Scientist: The target is the chemotaxis response regulator protein-glutamate methylesterase from Micromonosporaceae.

Target sequence: MGNDEAIRVLVVDGHQTFAELLGHALAGQPDLQWVGHARTGQEALHLASELSPDVILLDPELSDADGIAIAQLIRVRQPDVRVVILTAREDQGLISRATTFGAAGYISKNGALAEVLNALRTAHGGGMTVSTDIMARLLRSTPPVSVTREGGLTAREDEVLQLMATGLDARAVARRLGISVHTCRGYQKSVLAKLGAHSQLEAVAIATRRGLVRPDHR

Starting minibinder sequence: SMRATLEVRRVRDAEGERVRLDIRMESPDGDVDRTTVEVPASSPAGAALILRLAAAAAAKNLDLVHALLDRARADGLDMEVEQGSSNGGTVSYR

Co-folded model of the target and the binder:
């Protein structure tokens, strides 16, 4: 019952109306306590020091300062404070910089309020949260697996091929590579498809004729 | 059907602060793949890798997780990786 055990939250956001909505949401949560609101980076530095919050929920778009730089400075001064970034901005540079200073979360302002509240709890517990739409954007920007080796195989597929060629079964290949049998069979299926083979023996024969199997793995 | 569990932690040791990502992927068959990646907290390239790995794992794309690690290793990124499975066997590398 004691508010002394509640997670103490400082909100840093230049938008008064949005901050007020957050305040109302936090008031409904017995484990979360809104301890203050900073509208600017200078206010954020002051209140973080004065109030010693557990978690800071920060919009990096501040009128007077770079919000990521403010968060970094707070983290240097107060290493136990966790920072959750709450942003409408879709910028990989922002996310990379936030990760570098050890942000405890990256949440979209356009997402569900429940995500924000749960991110605060996760941050206090030492974890990290990335909202679903930010995750989706990161996946779209991730380069395809385009590094291919001999015969158009990936590095993992090539390793699987070399071990298949030594006569190891899927379980032995999987153990050797530190992967599950399920995962190994997926790679084997990909190798067979890429070589146009209908069996492991055929795949090894084709690979051998094409010079894809190394007699001594060097 | 595929299940993915992710945890990101900050850890401190004699070498400084590091970021650890733990990925656990369970197939419908009950087979488990586990991956642990640690990078220095001060590494911008390492932080970017952690985020891309987390995104790939959340999408349940273990092939992409492996491809990202293989590229990072080829690029000489300062990292520590451990891979293991319910089948036994553990592979560790830098």
């Amino acid at each position: 019952m004691g508010n002394d055990e509640a997670i103490r939250v400082l909100v840093v956001d230049g938008h008064q109306t949005f901050a007020e909505l957050l305040g109302h949401a936090l008031a409904g949560q017995p484990d979360l306590q809104w301890v203050g609101h900073a509208r600017t980076g200078q206010e954020a530095l002051h209140l973080a020091s004065e109030l010693s919050p557990d978690v800071i929920l920060l919009d990096p778009e501040l009128s007077d300062a770079d919000g990521i730089a403010i968060a970094q400075l707070i983290r240097v001064r107060q290493p136990d404070v966790r920072v959750v970034i709450l942003t409408a901005r879709e910028d990989q540079g922002l996310i990379s910089r936030a990760t570098t200073f050890g942000a405890a979360g990256y949440i979209s302002k356009n997402g569900a309020l429940a995500e924000v509240l749960n991110a605060l709890r996760t941050a206090h517990g030492g974890g990290m949260t990335v909202s679903t739409d930010i995750m989706a954007r990161l996946l779209r920007s991730t380069p395809p697996v385009s590094v291919t080796r001999e015969g158009g195989l990936t590095a993992r597929e090539d390793e699987v091929l070399q071990l298949m060629a030594t006569g190891l079964d899927a379980r032995a290949v999987a153990r050797r590579l530190g992967i599950s049998v399920h995962t190994c069979r997926g790679y084997q299926k990909s190798v067979l498809a890429k070589l146009g083979a209908h069996s492991q023996l055929e795949a090894v024969a084709i690979a051998t004729r094409r010079g894809l199997v190394r007699p001594d793995h060097r | 059907s595929m299940r993915a569990t992710l945890e990101v932690r900050r850890v401190r040791d004699a070498e400084g602060e590091r970021v650890r990502l733990d990925i656990r992927m369970e197939s419908p068959d009950g087979d488990v793949d586990r991956t642990t990646v640690e990078v220095p907290a001060s590494s911008p390239a390492g932080a970017a890798l952690i985020l891309r790995l987390a995104a790939a794992a959340a999408a349940k794309n273990l092939d992409l997780v492996h491809a990202l690690l293989d590229r990072a290793r080829a690029d000489g990124l300062d990292m520590e990786v451990e891979q293991g499975s319910s089948n036994g066997g553990t592979v560790s590398y830098r």

Colleague: All structures and binding outcomes here are computed predictions, not measurements.

Scientist: H66R changes the binder's second helix. The starting design has no reliable pose, so H66's contacts are unknown. Does this variant bind less well?

Colleague: Yes, it is predicted to bind less well. It cannot be placed reliably either, so contacts offer no explanation. The start remains the working design.

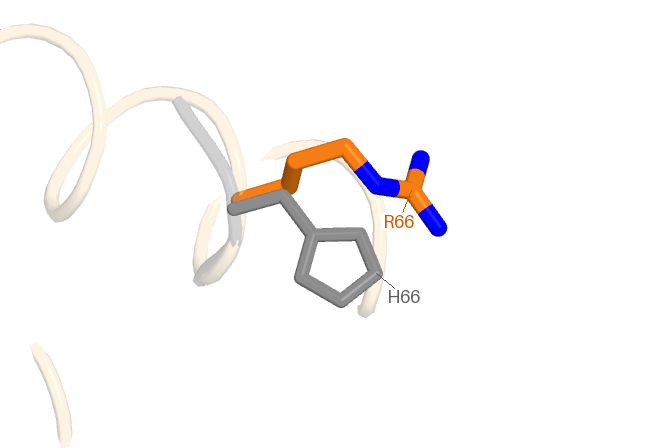
H66R, with the old binder laid onto the new pose and no target residue near enough to draw; close-ups show old side chains in gray, new ones in orange and target residues in blue. These views use one predicted model apiece and draw its polar contacts as dashes; only those that persist from model to model count as bonds in the text.

Scientist: D31Q+G84N alters the third and fourth strands, again with no known contacts. Would dropping it mean missing a better binder?

Colleague: No, drop it; predicted binding declines. It removes a charge and a flexible glycine, but without a trustworthy pose I cannot blame either change.

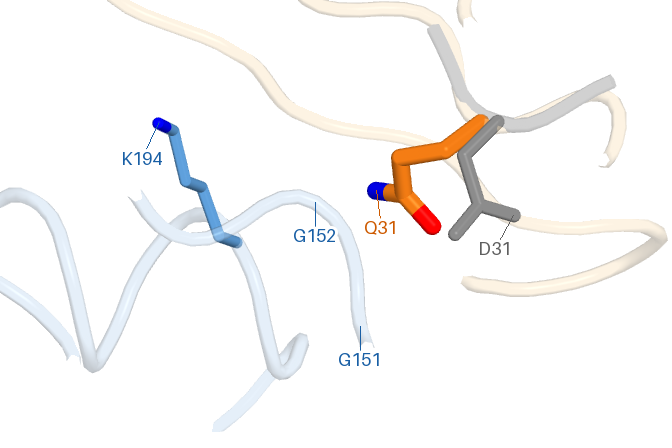
D31Q, with the old binder laid onto the new pose, beside target G151, G152 and K194.

Scientist: Y93I replaces a fifth-strand aromatic whose partners are also unknown. Is it likely to gain or lose affinity?

Colleague: It is expected to lose affinity. The binder's placement stays uncertain, and so does the reason. Y93 stays.

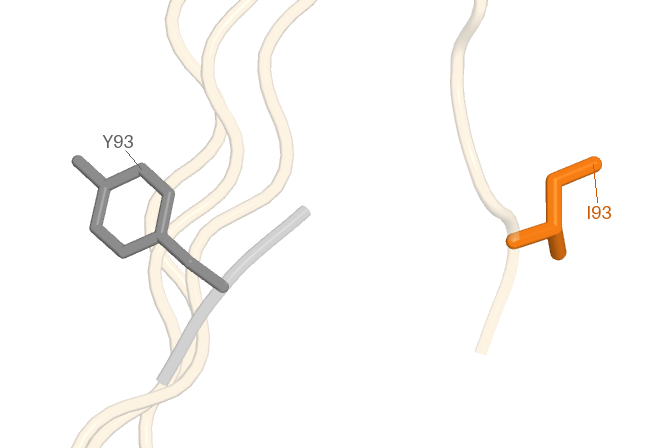
Y93I, with the old binder laid onto the new pose and no target residue close enough to show.

Scientist: V8A+A47H changes the first strand and first helix, where neither old residue has dependable contacts. Is this a weaker or stronger partner?

Colleague: Far stronger, the prediction suggests, and now with a credible pose. Binder A8 rests against target M128, and their backbones form a hydrogen bond. Binder H47 lies against target T99 and G102. Alanine may let the strand approach while histidine fills a gap, but their contributions cannot be separated. This becomes the working design.

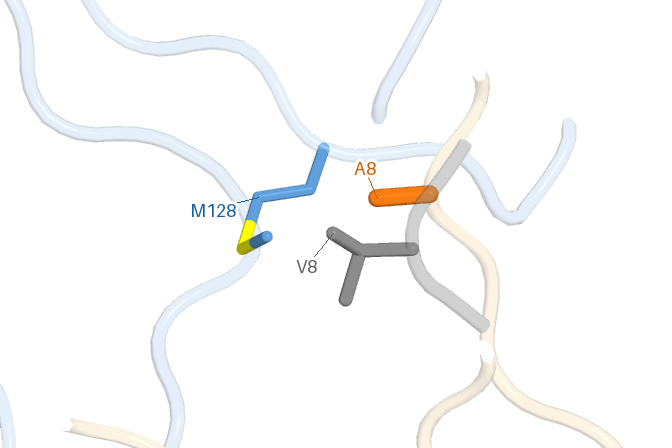
V8A beside target M128.

Scientist: V19, on the binder's second strand, makes no lasting contact with the target. Is V19R deleterious to binding?

Colleague: No, it is predicted to be advantageous, and it carries forward. R19 donates a hydrogen bond to the backbone of target G102, probably because arginine can reach a carbonyl that short, nonpolar valine cannot use. That seems to outweigh the loss, in this model, of binder R52's bond to the target L138 backbone.

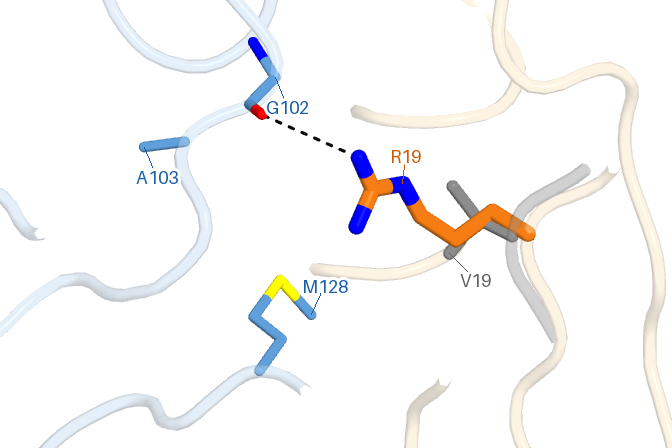
V19R with target G102, A103 and M128.

Scientist: A54, in the first helix, only grazes target M135. How should A54M rank against the working design?

Colleague: Above it in predicted binding. M54 settles against target V130 and M135, so the longer, flexible side chain plausibly covers a hydrophobic patch that alanine leaves open. The working design takes on A54M.

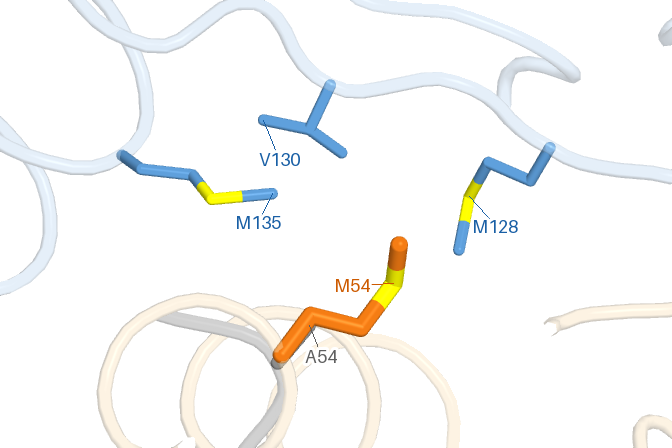
A54M with target M128, V130 and M135.

Scientist: In that design, R52 on the same helix hydrogen-bonds to target S141 and T142, and once again to the L138 backbone. Does R52M bind less well?

Colleague: Yes, far less well by prediction, and the pose becomes unreliable. Methionine retains much of arginine's length, but its side chain donates no hydrogen bonds, which suggests those bonds help anchor the helix. R52 stays.

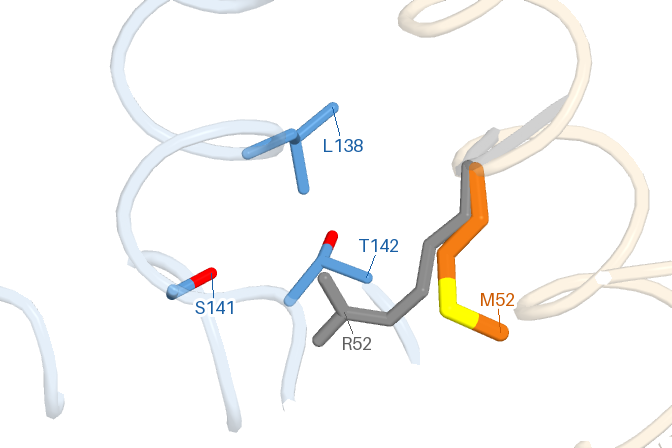
R52M laid onto the earlier design's pose, with target L138, S141 and T142.

Scientist: Binder loop residue N87 brushes target R171, A174, R175, I179 and V181. Would dropping N87Q mean missing a better binder?

Colleague: No, drop it; computed binding declines. Q87 keeps only a faint contact with target V181. Elsewhere, binder D70 loses its salt bridge to target R156, and binder V91 leaves target L177. The extra methylene may fit poorly and shift that side of the interface.

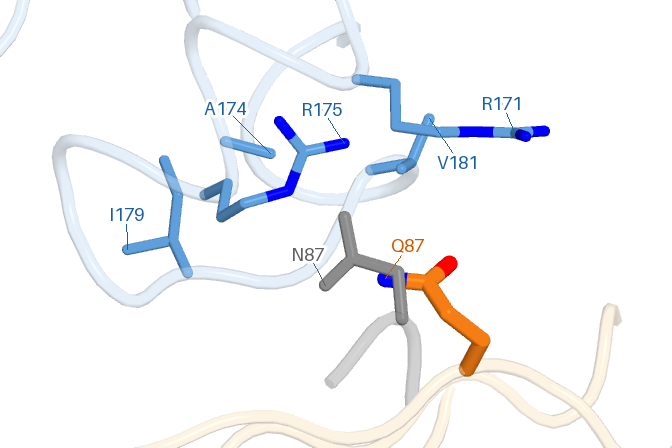
N87Q with target R171, A174, R175, I179 and V181.

Scientist: N87D puts a negative charge at the same lightly touching position. Assess whether it gains or loses affinity.

Colleague: Likely neither; predicted affinity holds. D87 hydrogen-bonds through its backbone to target R175, and both leans on target V181 and bonds to its backbone. Binder R10, however, loses contact with target R82. Aspartate may be tolerated because it matches asparagine's size, but the added bonds bring no clear benefit, so N87 stays.

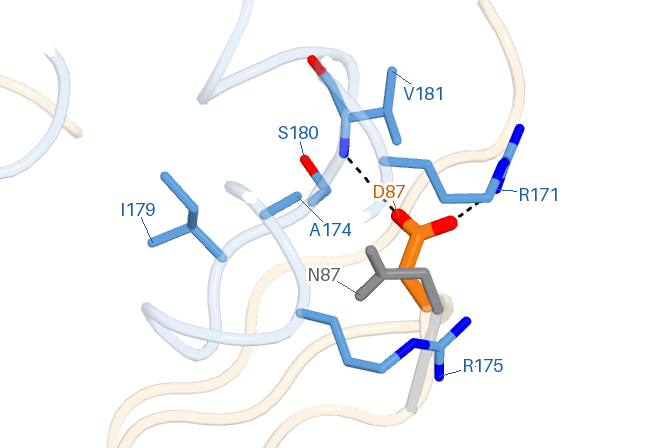
N87D with target R171, A174, R175 and I179 through V181.

Scientist: A55, in the first helix, sits against target M135, L138 and L139. Is A55L a weaker or stronger partner?

Colleague: Much weaker, it appears from the model. The binder adopts a different pose, with L55 against target I95, V130 and M135. Alanine probably already fills the available space, so leucine cannot fit without displacing the helix, however hydrophobic its surroundings. A55 is retained.

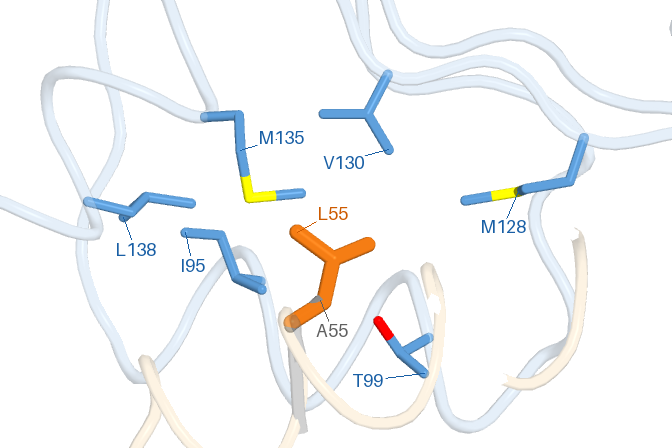
A55L, with the old binder laid onto the new pose, among target I95, T99, M128, V130, M135 and L138.

Scientist: Third-strand D33 hydrogen-bonds to target S180 and T183, including the S180 backbone, while binder M54 covers target V130 and M135. Is D33Y+M54R deleterious?

Colleague: Yes, severely so in the prediction, and no dependable pose remains. Tyrosine may disrupt a compact polar network, and arginine may bring a charge onto a hydrophobic patch. Either could account for the loss, and neither is kept.

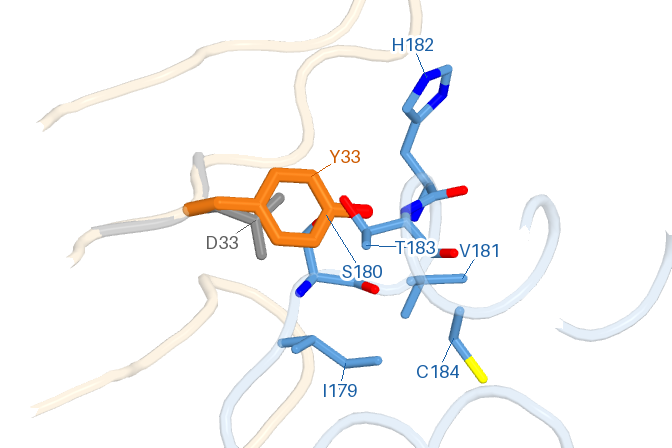
D33Y laid onto the earlier design's pose, with target I179 through C184.

Scientist: In the current working design, R19 only skims target G102, A103 and M128. Where should R19Q rank?

Colleague: Level with it in predicted binding. Q19 just reaches target M128. With arginine so loosely engaged in this background, another long polar residue may serve equally well. The working design keeps R19.

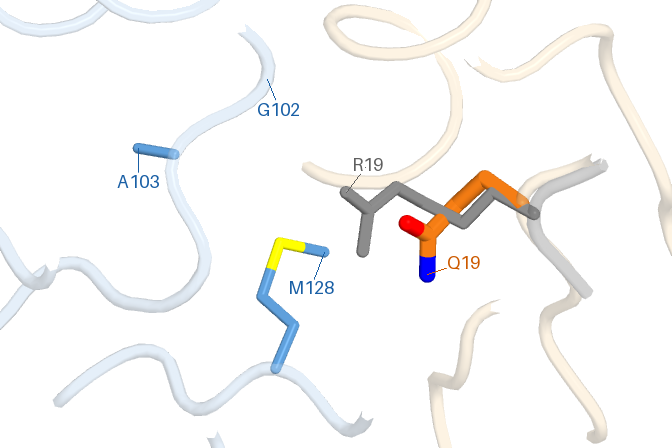
R19Q with target G102, A103 and M128.

Scientist: First-strand L6 lightly touches target M135, and first-helix A58 rests on it. Does L6F+A58N bind less well than the working design?

Colleague: No, it is predicted to bind better, and both substitutions carry forward. F6 and N58 both press against target M135, although binder M54 loses that contact. Binder R19 gains a hydrogen bond to the target A103 backbone, while binder P44 and H47 gain contacts with target T99 and A103, respectively. Aromatic rings pair well with methionine, and the binder may sit more snugly overall, but neither substitution can take sole credit.

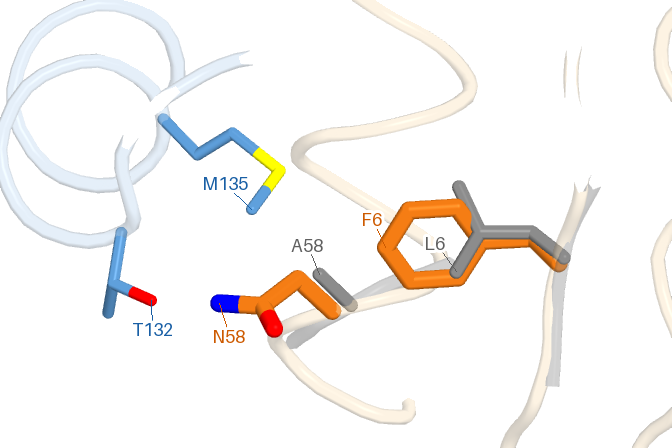
L6F+A58N with target T132 and M135.

Scientist: Binder R52 now hydrogen-bonds to target T142 and the L138 backbone. If I leave R52L off the panel, do I miss a better binder?

Colleague: No, leave it off; predicted binding falls sharply, and the binder has no convincing placement. Branched leucine fares like flexible methionine, strengthening the inference that this position depends on arginine's charged, hydrogen-bonding tip.

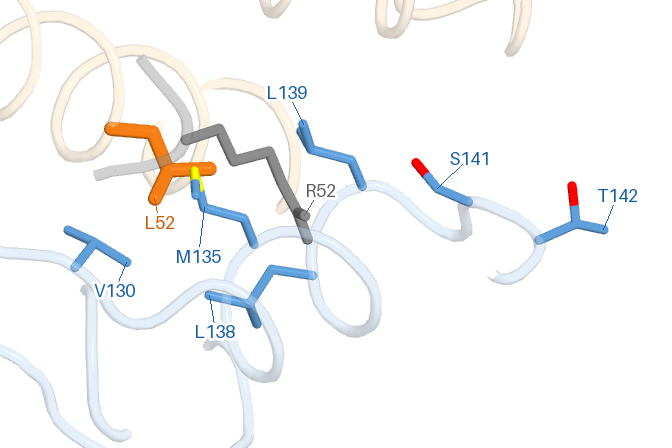
R52L laid onto the earlier design's pose, with target V130, M135, L138, L139, S141 and T142.

Scientist: L68, in the second helix, lies against target V145. Is L68Y likely to gain or lose affinity?

Colleague: Probably neither; computed affinity is about the same. Y68 contacts target T142 as well as V145. Binder D63 gains contact with target Y187, and binder Q83 bonds to the target L177 backbone, but binder E17 loses its salt bridge to target R82. These changes may cancel out, and L68 stays.

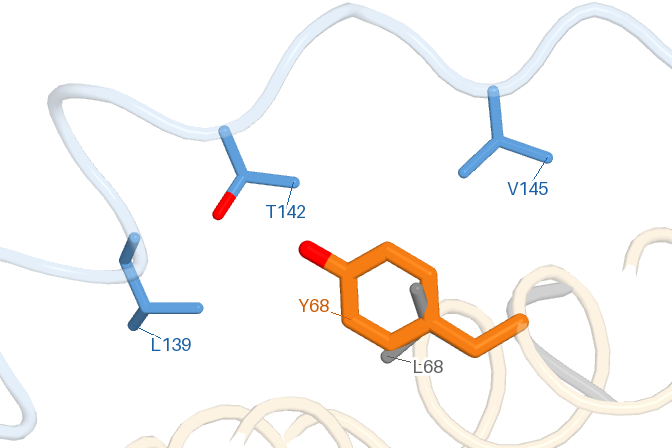
L68Y with target L139, T142 and V145.

Scientist: A8L+L68V changes that same leucine along with the alanine that pairs with target M128. Is it a weaker or stronger partner?

Colleague: Weaker, according to the prediction, so neither is adopted. L8 still touches target M128 but lacks the backbone hydrogen bond, and V68 has no persistent contact. Binder R10 loses its backbone bond to target G126 and its proximity to like-charged target R75, while binder R19 loses its bond to target G102. Bulk at position 8 may pry the strand away, though the shorter residue at 68 could also contribute.

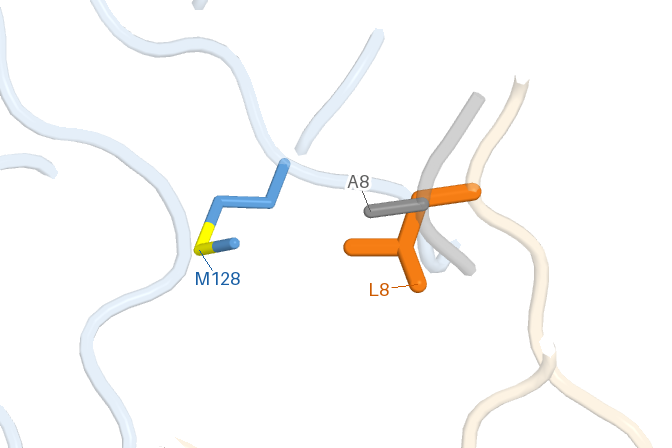
A8L beside target M128.

Scientist: Binder R19 now bonds to the backbones of target G102 and A103. Binder H66 sits against target R156 and Y187, hydrogen-bonding to the tyrosine. Is R19L+H66Q deleterious?

Colleague: Yes, it is predicted to be, and the pair is set aside. L19 touches target M128 but cannot make arginine's hydrogen bonds. Q66 bonds to target R156 and gives up Y187. Binder D70 loses its salt bridge to target R156, and binder H47 leaves target A103, although binder A67 gains target V145. Lost polar contacts at either site could explain the decline.

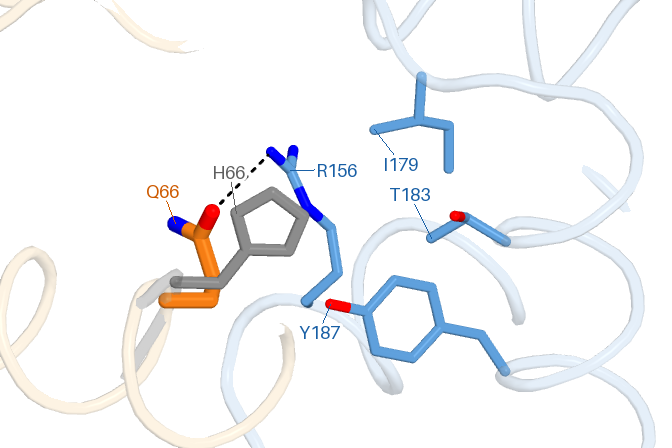
H66Q with target R156, I179, T183 and Y187.

Scientist: Which design ranks best overall?

Colleague: V8A+A47H+V19R+A54M+L6F+A58N, which has a confidently modelled interface and is predicted to bind far better than the start.

Final sequence: SMRATFEARRVRDAEGERRRLDIRMESPDGDVDRTTVEVPASSPAGHALILRLMAAANAKNLDLVHALLDRARADGLDMEVEQGSSNGGTVSYR

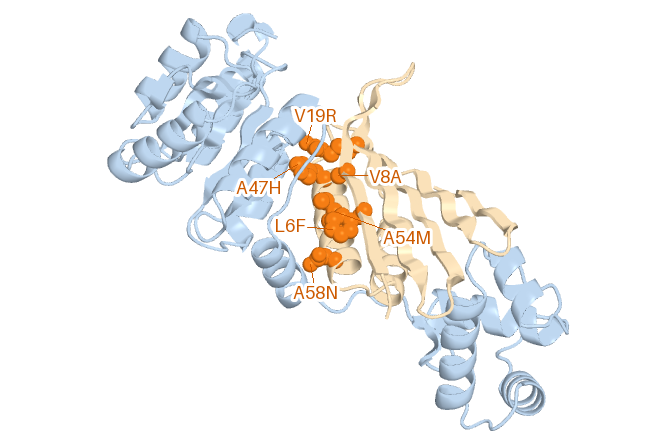
The whole final complex, with the target in pale blue, the binder in pale orange and side chains that differ from the start as orange spheres.

Scientist: What does this target want from a binder?

Colleague: The predictions favor close packing around target M128, V130 and M135. Binder M54 supplies hydrophobic reach, F6 and N58 meet M135, and small residues seem to suit binder positions 8 and 55. Binder H47 lies across target T99, G102 and A103 and hydrogen-bonds to target Y106. The evidence for binder positions 6, 8, 47 and 58 comes only from paired substitutions.

Around that patch, they favor polar side chains that can reach their partners, most clearly binder R52 at target L138 and T142. A long polar residue suits binder position 19, and one of asparagine's size suits 87. With less certainty, they support keeping binder D33 at target S180 and T183, and binder H66 and D70 at target Y187 and R156.

They argue against hydrophobic replacements at binder position 52, leucine at 55 and glutamine at 87. Paired variants also cast doubt on bulk at 8 or 33 and a positive charge at 54. Extra contacts at 68 or 87 do not by themselves improve predicted binding, so each gain needs weighing against what the rest of the interface gives up.